Engineer: The target is a plasmid stabilization protein from unclassified Opitutaceae, possibly a single domain of it: MVAELDFKVGLTEEAIADLAGIVKFIARTSPDMASHVGARLLAVADSLAHLPHRGSPVKARKDMRKVFCWSYALYYRIRTAERLVEVLRIWDTRRNPDELILPRK

The starting binder is an antibody Fv: VH: EVHLLESGGNLVQPGGSLRLSCAASGFTLRFYSMSWVRQAPGKGLEWVSGVKLFSGKTDYADAVKGRFTITRDNSKNTLYLQMNSLRAEDTAIYYCAKGPLVTLEFVFDSWGQGTLVTVSS VL: DIQMTQSPSSLSASVGDRVTITCQASQDISNDLAWYQQKPGKAPELRIYDATSLQTGVPSRFSGSGSGTDFTFTISSLQPEDIATYYCQQYFSSPYTFGPGTKVDIK

How does it sit?

Analyst: Every structure and binding effect here is computed, not measured, and numbering runs sequentially along each chain. In CDR-H1, heavy Arg30 and Phe31 lie by target Asp46. In CDR-H2, heavy Phe54 covers a target strand at Gly10 and Leu11. In CDR-H3, heavy Leu101, Val102 and Thr103 rest against the target's helices. This design is the first template, meaning the best so far.

Engineer: If heavy R30L/F54R/L101I goes in, is the complex more or less stable?

Analyst: Arg30 hydrogen-bonds to the target's Val9 backbone and forms a salt bridge with Asp46. Phe54 touches target Gly10, Leu11 and Leu42, and Leu101 meets Ser35, Gly38, Ala39 and Leu42. The prediction is less stable, with no reliable pose. Leucine cannot make arginine's polar bonds, though any of these substitutions could be responsible.

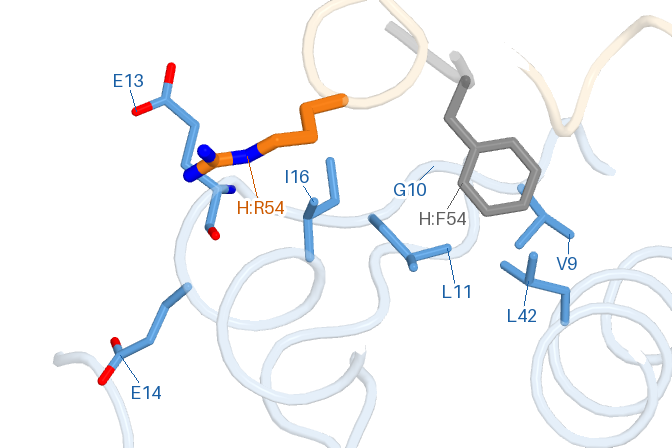
Heavy F54R on the template's pose near target Gly10, Leu11 and Leu42, with the old side chain gray, the new orange and target residues blue. Only one of the repeated predictions is pictured each time, with dashes for its possible hydrogen bonds; a bond that most other predictions lack is treated as absent in the text.

Engineer: What does heavy L53M/F54L/V102Y do to the strength of the complex?

Analyst: Leu53 has no lasting contact, Phe54 covers the strand, and Val102 nestles against target Leu19 and Ala20. The set is predicted to weaken it, leaving the placement uncertain. Tyrosine may be too bulky for valine's spot.

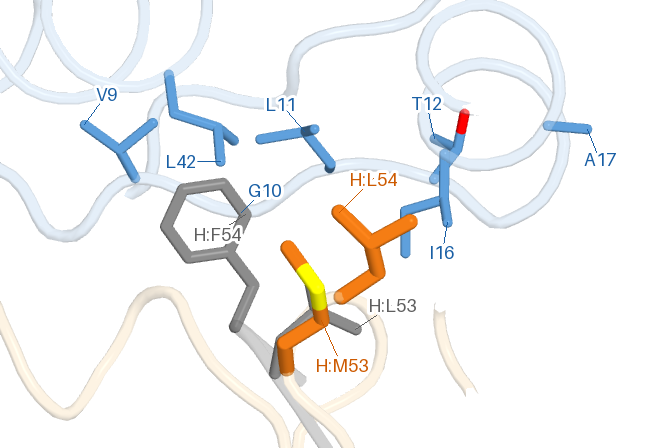
Heavy F54L and L53M on the template's pose near target Gly10, Leu11 and Leu42.

Engineer: Does heavy R30Y/F31Y/V102Y hurt or help binding?

Analyst: Phe31 lies against target Leu42, Ala43 and Asp46, while Arg30 holds Val9 and Asp46, and Val102 meets Leu19 and Ala20. It is expected to hurt. No dependable pose emerges, and both the lost charge and the added bulk are suspects.

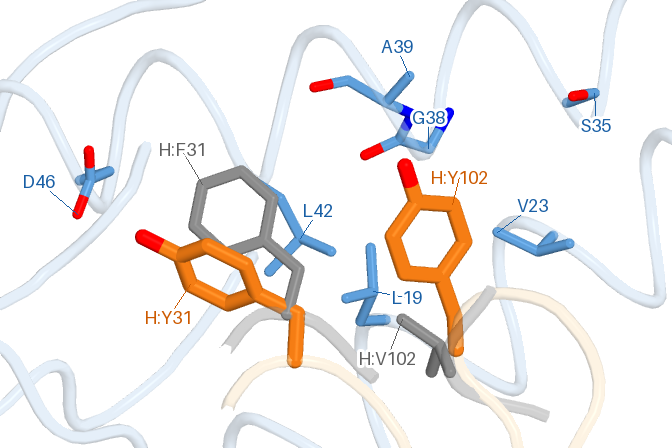
Heavy V102Y and F31Y with target Leu19, Val23, Leu42 and Asp46.

Engineer: How does heavy R30T rank against the template?

Analyst: This changes only the arginine linking target Val9 and Asp46. It ranks lower in predicted binding, without a trustworthy pose. Threonine is short and neutral, so arginine's reach and charge probably matter.

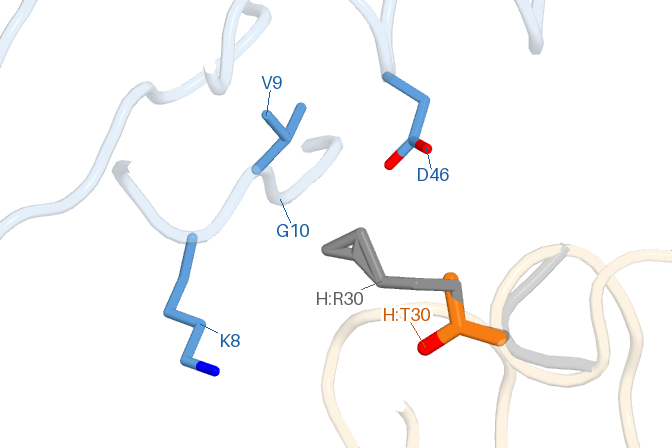
Heavy R30T on the template's pose near target Val9 and Asp46.

Engineer: Would heavy R30G/F31L/L53Y make the complex more or less stable?

Analyst: Arg30 and Phe31 both engage target Asp46, while Leu53 has no regular partner. Less stable, as modelled, and the binding position is unresolved. Glycine offers no salt bridge and leucine covers less surface than phenylalanine, so either may contribute.

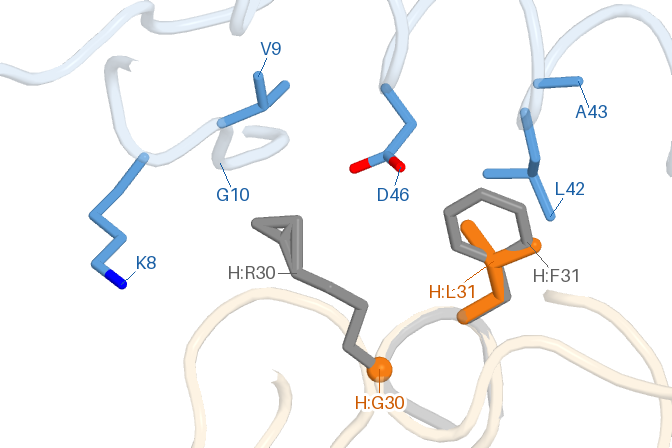
Heavy F31L and R30G on the template's pose near target Val9, Leu42 and Asp46.

Engineer: How does heavy R30N/F31W/L101E affect the strength of the complex?

Analyst: Arg30 pairs with target Asp46, and Phe31 and Leu101 share Leu42. The computed complex weakens and has no settled pose. Asparagine drops the positive charge, and glutamate would bring a negative one to a largely nonpolar patch.

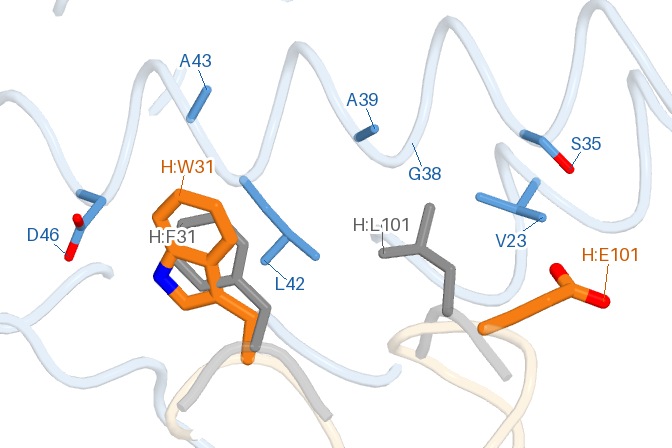
Heavy F31W and L101E on the template's pose near target Gly38, Leu42 and Asp46.

Engineer: Does heavy F31W alone help or hurt?

Analyst: The phenylalanine touches target Leu42, Ala43 and Asp46. The substitution is predicted to help, and this variant becomes the template. Trp31 keeps Leu42 and Asp46 but gives up Ala43, so the gain may reflect a broader ring fitting the helix better. The previous variant's loss therefore probably comes from its other substitutions.

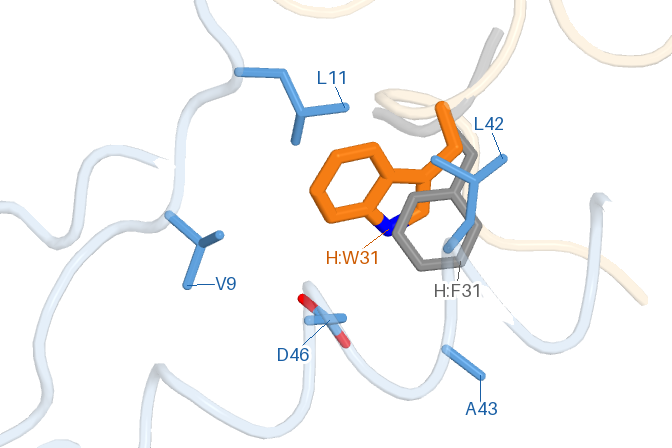
Heavy F31W with target Leu11, Leu42, Ala43 and Asp46.

Engineer: Where does heavy R30G/F54Y/L101Q rank?

Analyst: In this template, Arg30 pairs with target Asp46, Phe54 touches Leu11 and Leu42, and Leu101 meets Gly38 and Leu42. Its predicted binding falls far below the template's, with no credible placement. Removing the salt bridge while making nonpolar contacts more polar plausibly compounds the cost.

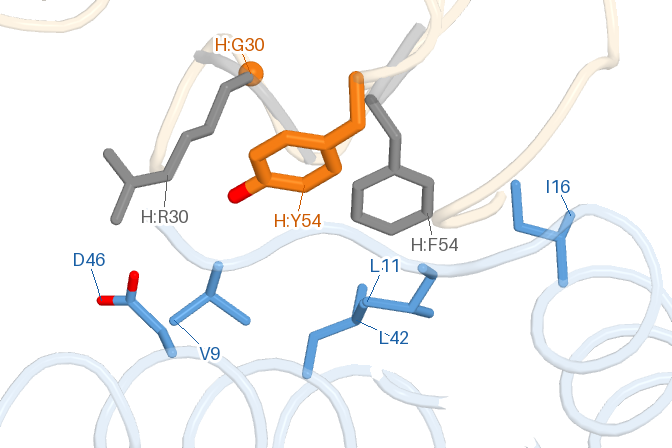
Heavy F54Y and R30G on the template's pose near target Leu11, Leu42 and Asp46.

Engineer: With heavy W31V/F54V and light T56K, is the complex more or less stable?

Analyst: Heavy Trp31 and Phe54 flank target Leu42, also touching Asp46 and Leu11 respectively. Light Thr56, in CDR-L2, makes no consistent contact. Much less stable, by prediction, and the pose is uncertain. Valines would likely leave gaps where the rings sit, and the lysine's share is unknown.

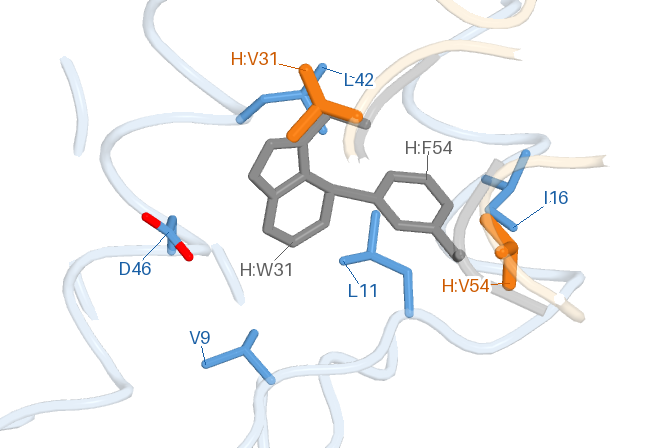
Heavy W31V and F54V on the template's pose near target Leu11, Leu42 and Asp46.

Engineer: What do heavy W31R/V102E and light Y49K do to the complex?

Analyst: Heavy Trp31 rests on target Leu42 and Asp46, and heavy Val102 on Leu19 and Ala20. Light Tyr49, in the framework, has no steady partner. They are expected to weaken it greatly, and no reliable pose results. Charged groups are costly to bury against leucines, which may outweigh any attraction between the new arginine and Asp46.

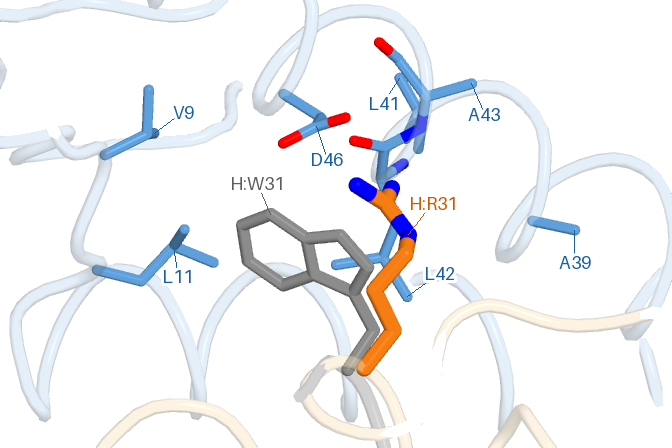
Heavy W31R on the template's pose near target Leu11, Leu42 and Asp46.

Engineer: Does heavy L53M/F54Q/L101I hurt or help?

Analyst: Leu53 has no regular contact, Phe54 touches target Leu11 and Leu42, and Leu101 meets Gly38 and Leu42. It helps predicted binding and becomes the template. Gln54 lies along target Gly10 and Leu11, hydrogen-bonding to the Leu11 backbone. Ile101 keeps leucine's contacts and adds Val23, which heavy Val102 now reaches too. Met53 remains unengaged. An amide suits an exposed strand edge, but no substitution earns sole credit, and L53M and L101I each also appear in a losing variant.

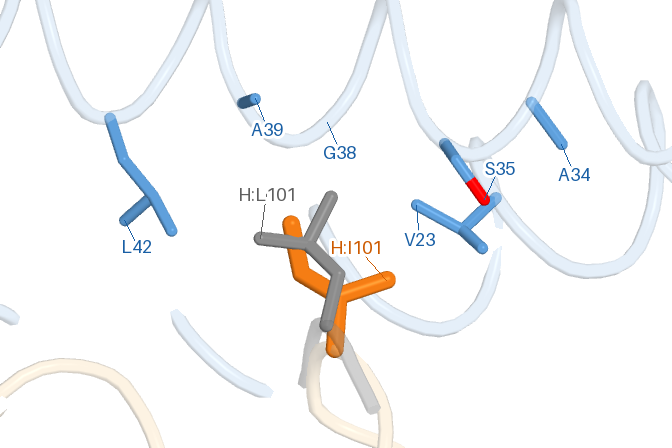
Heavy L101I with target Val23, Gly38 and Leu42.

Engineer: How does heavy T103G rank against that template?

Analyst: Thr103 leans on target Ala20 and Lys24. The variant ranks lower in predicted binding. Gly103 holds no steady contact, heavy Ile101 loses target Leu42, and heavy Val102 trades Val23 for Ile16. In this loop, threonine seems to help position its neighbors.

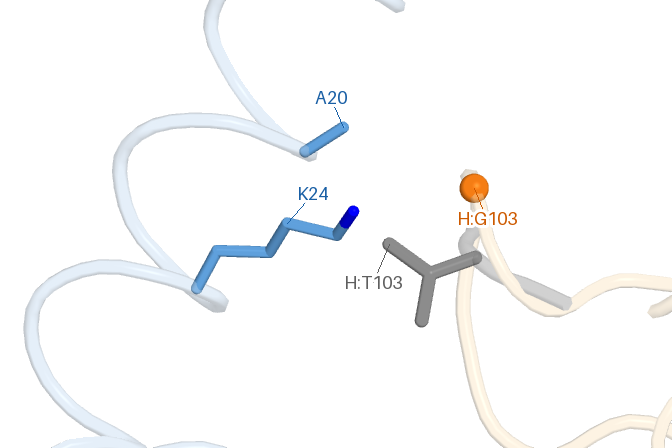
Heavy T103G with target Ala20 and Lys24.

Engineer: Would heavy T28N/Y32D/T103V leave the complex more or less stable?

Analyst: In CDR-H1, Thr28 grazes target Asp46 and Tyr32 brushes Ala39, while Thr103 meets Ala20 and Lys24. The modelled complex is far less stable, with no convincing pose. Those modest contacts hardly explain so large a drop, though the new aspartate might repel Asp46 or disturb the loop.

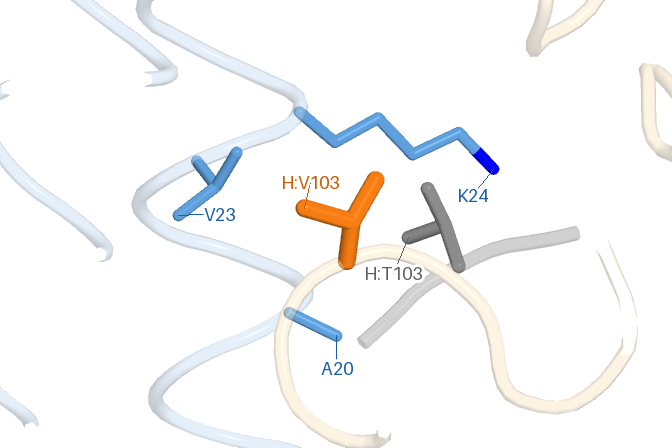
Heavy T103V with target Ala20, Val23 and Lys24.

Engineer: What does heavy P100G/T103G/E105S do to the strength of the complex?

Analyst: Of these CDR-H3 residues, only Thr103 has steady contacts, with target Ala20 and Lys24. The set is predicted to strengthen it and becomes the template. Gly103 only skims target Ala20, Val23 and Lys24, Gly100 and Ser105 have no lasting partners, and heavy Val102 loses Val23. The contacts don't explain the gain. Since T103G alone loses, P100G, E105S or both appear to matter, perhaps by letting the loop settle differently.

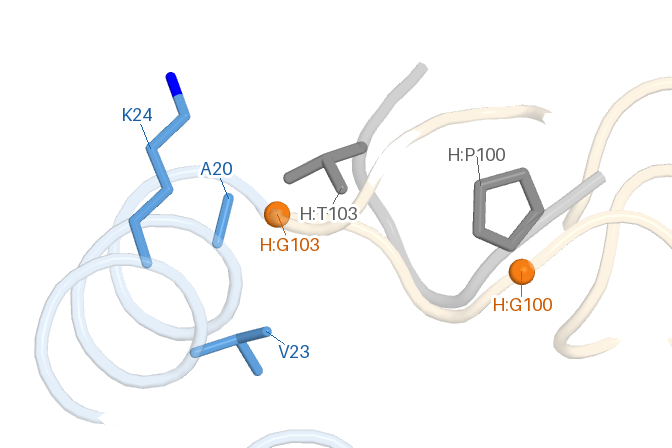
Heavy T103G and P100G with target Ala20, Val23 and Lys24.

Engineer: Does heavy W31Y help or hurt?

Analyst: Trp31 now touches target Leu11, Leu42 and Asp46, and hydrogen-bonds to Asp46. The substitution hurts predicted binding badly, leaving no dependable pose. Tyrosine is also aromatic and can donate a hydrogen bond, so the indole's size and donor position probably count.

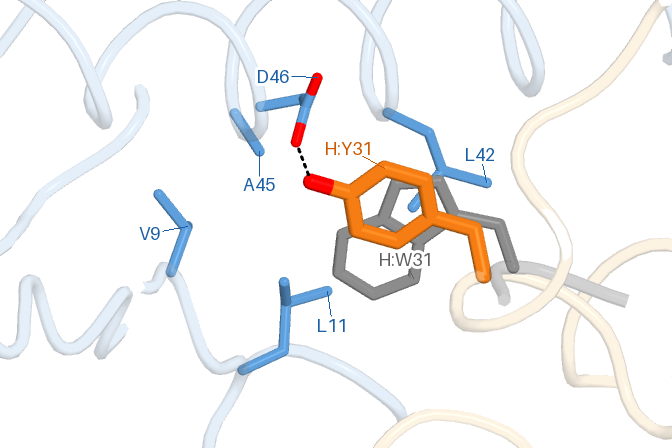
Heavy W31Y with target Leu11, Leu42 and Asp46.

Engineer: Where does heavy R30K/Y32L/L104T rank?

Analyst: Arg30 bonds to target Val9 and Asp46, Tyr32 brushes Ala39, and Leu104 rests on Val23. It ranks far below the template in computed binding, and its placement is unresolved. Lysine keeps the charge but may not hold both partners as a guanidinium does, though the other substitutions could equally be responsible.

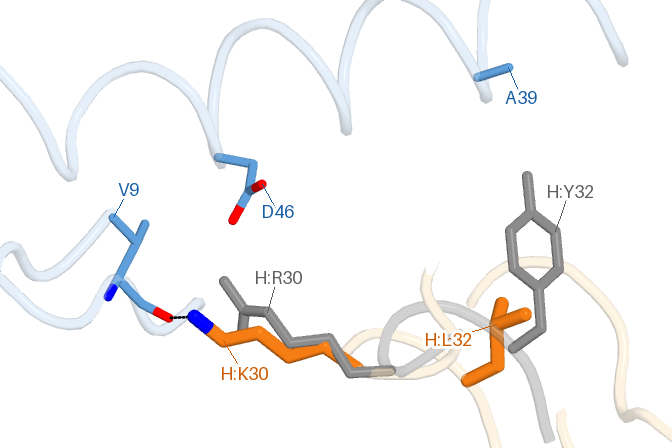
Heavy R30K and Y32L with target Val9, Ala39 and Asp46.

Engineer: Which design is best overall?

Analyst: The one carrying heavy F31W/L53M/F54Q/P100G/L101I/T103G/E105S, predicted to bind far better than the start, with a confidently modelled interface: VH: EVHLLESGGNLVQPGGSLRLSCAASGFTLRWYSMSWVRQAPGKGLEWVSGVKMQSGKTDYADAVKGRFTITRDNSKNTLYLQMNSLRAEDTAIYYCAKGGIVGLSFVFDSWGQGTLVTVSS VL: DIQMTQSPSSLSASVGDRVTITCQASQDISNDLAWYQQKPGKAPELRIYDATSLQTGVPSRFSGSGSGTDFTFTISSLQPEDIATYYCQQYFSSPYTFGPGTKVDIK

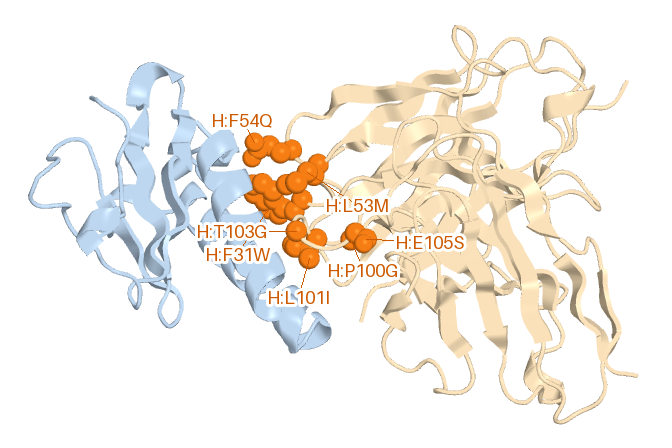
The whole final complex, with the target pale blue, the binder pale orange and side chains that differ from the start as orange spheres.

Engineer: What does this target want from a binder?

Analyst: The predictions favor arginine at heavy 30, linking the target's Val9 backbone to Asp46, and tryptophan at heavy 31, covering Leu11 and Leu42 while hydrogen-bonding to Asp46. Glutamine at heavy 54 suits the Leu11 backbone, though it appears only in combination. Aliphatic side chains fit the helices, with heavy Ile101 on target Val23, Gly38 and Leu42, heavy Val102 on Leu19 and Ala20, and heavy Leu104 on Val23. Light Thr56 adds a hydrogen bond to target Asp32.

They argue against replacing heavy Arg30, shrinking heavy Trp31, or using glycine at heavy 103 without the accompanying loop substitutions. More tentatively, since the evidence comes from combinations, they disfavor polar or charged side chains at heavy 101 and bulky or charged ones at heavy 102.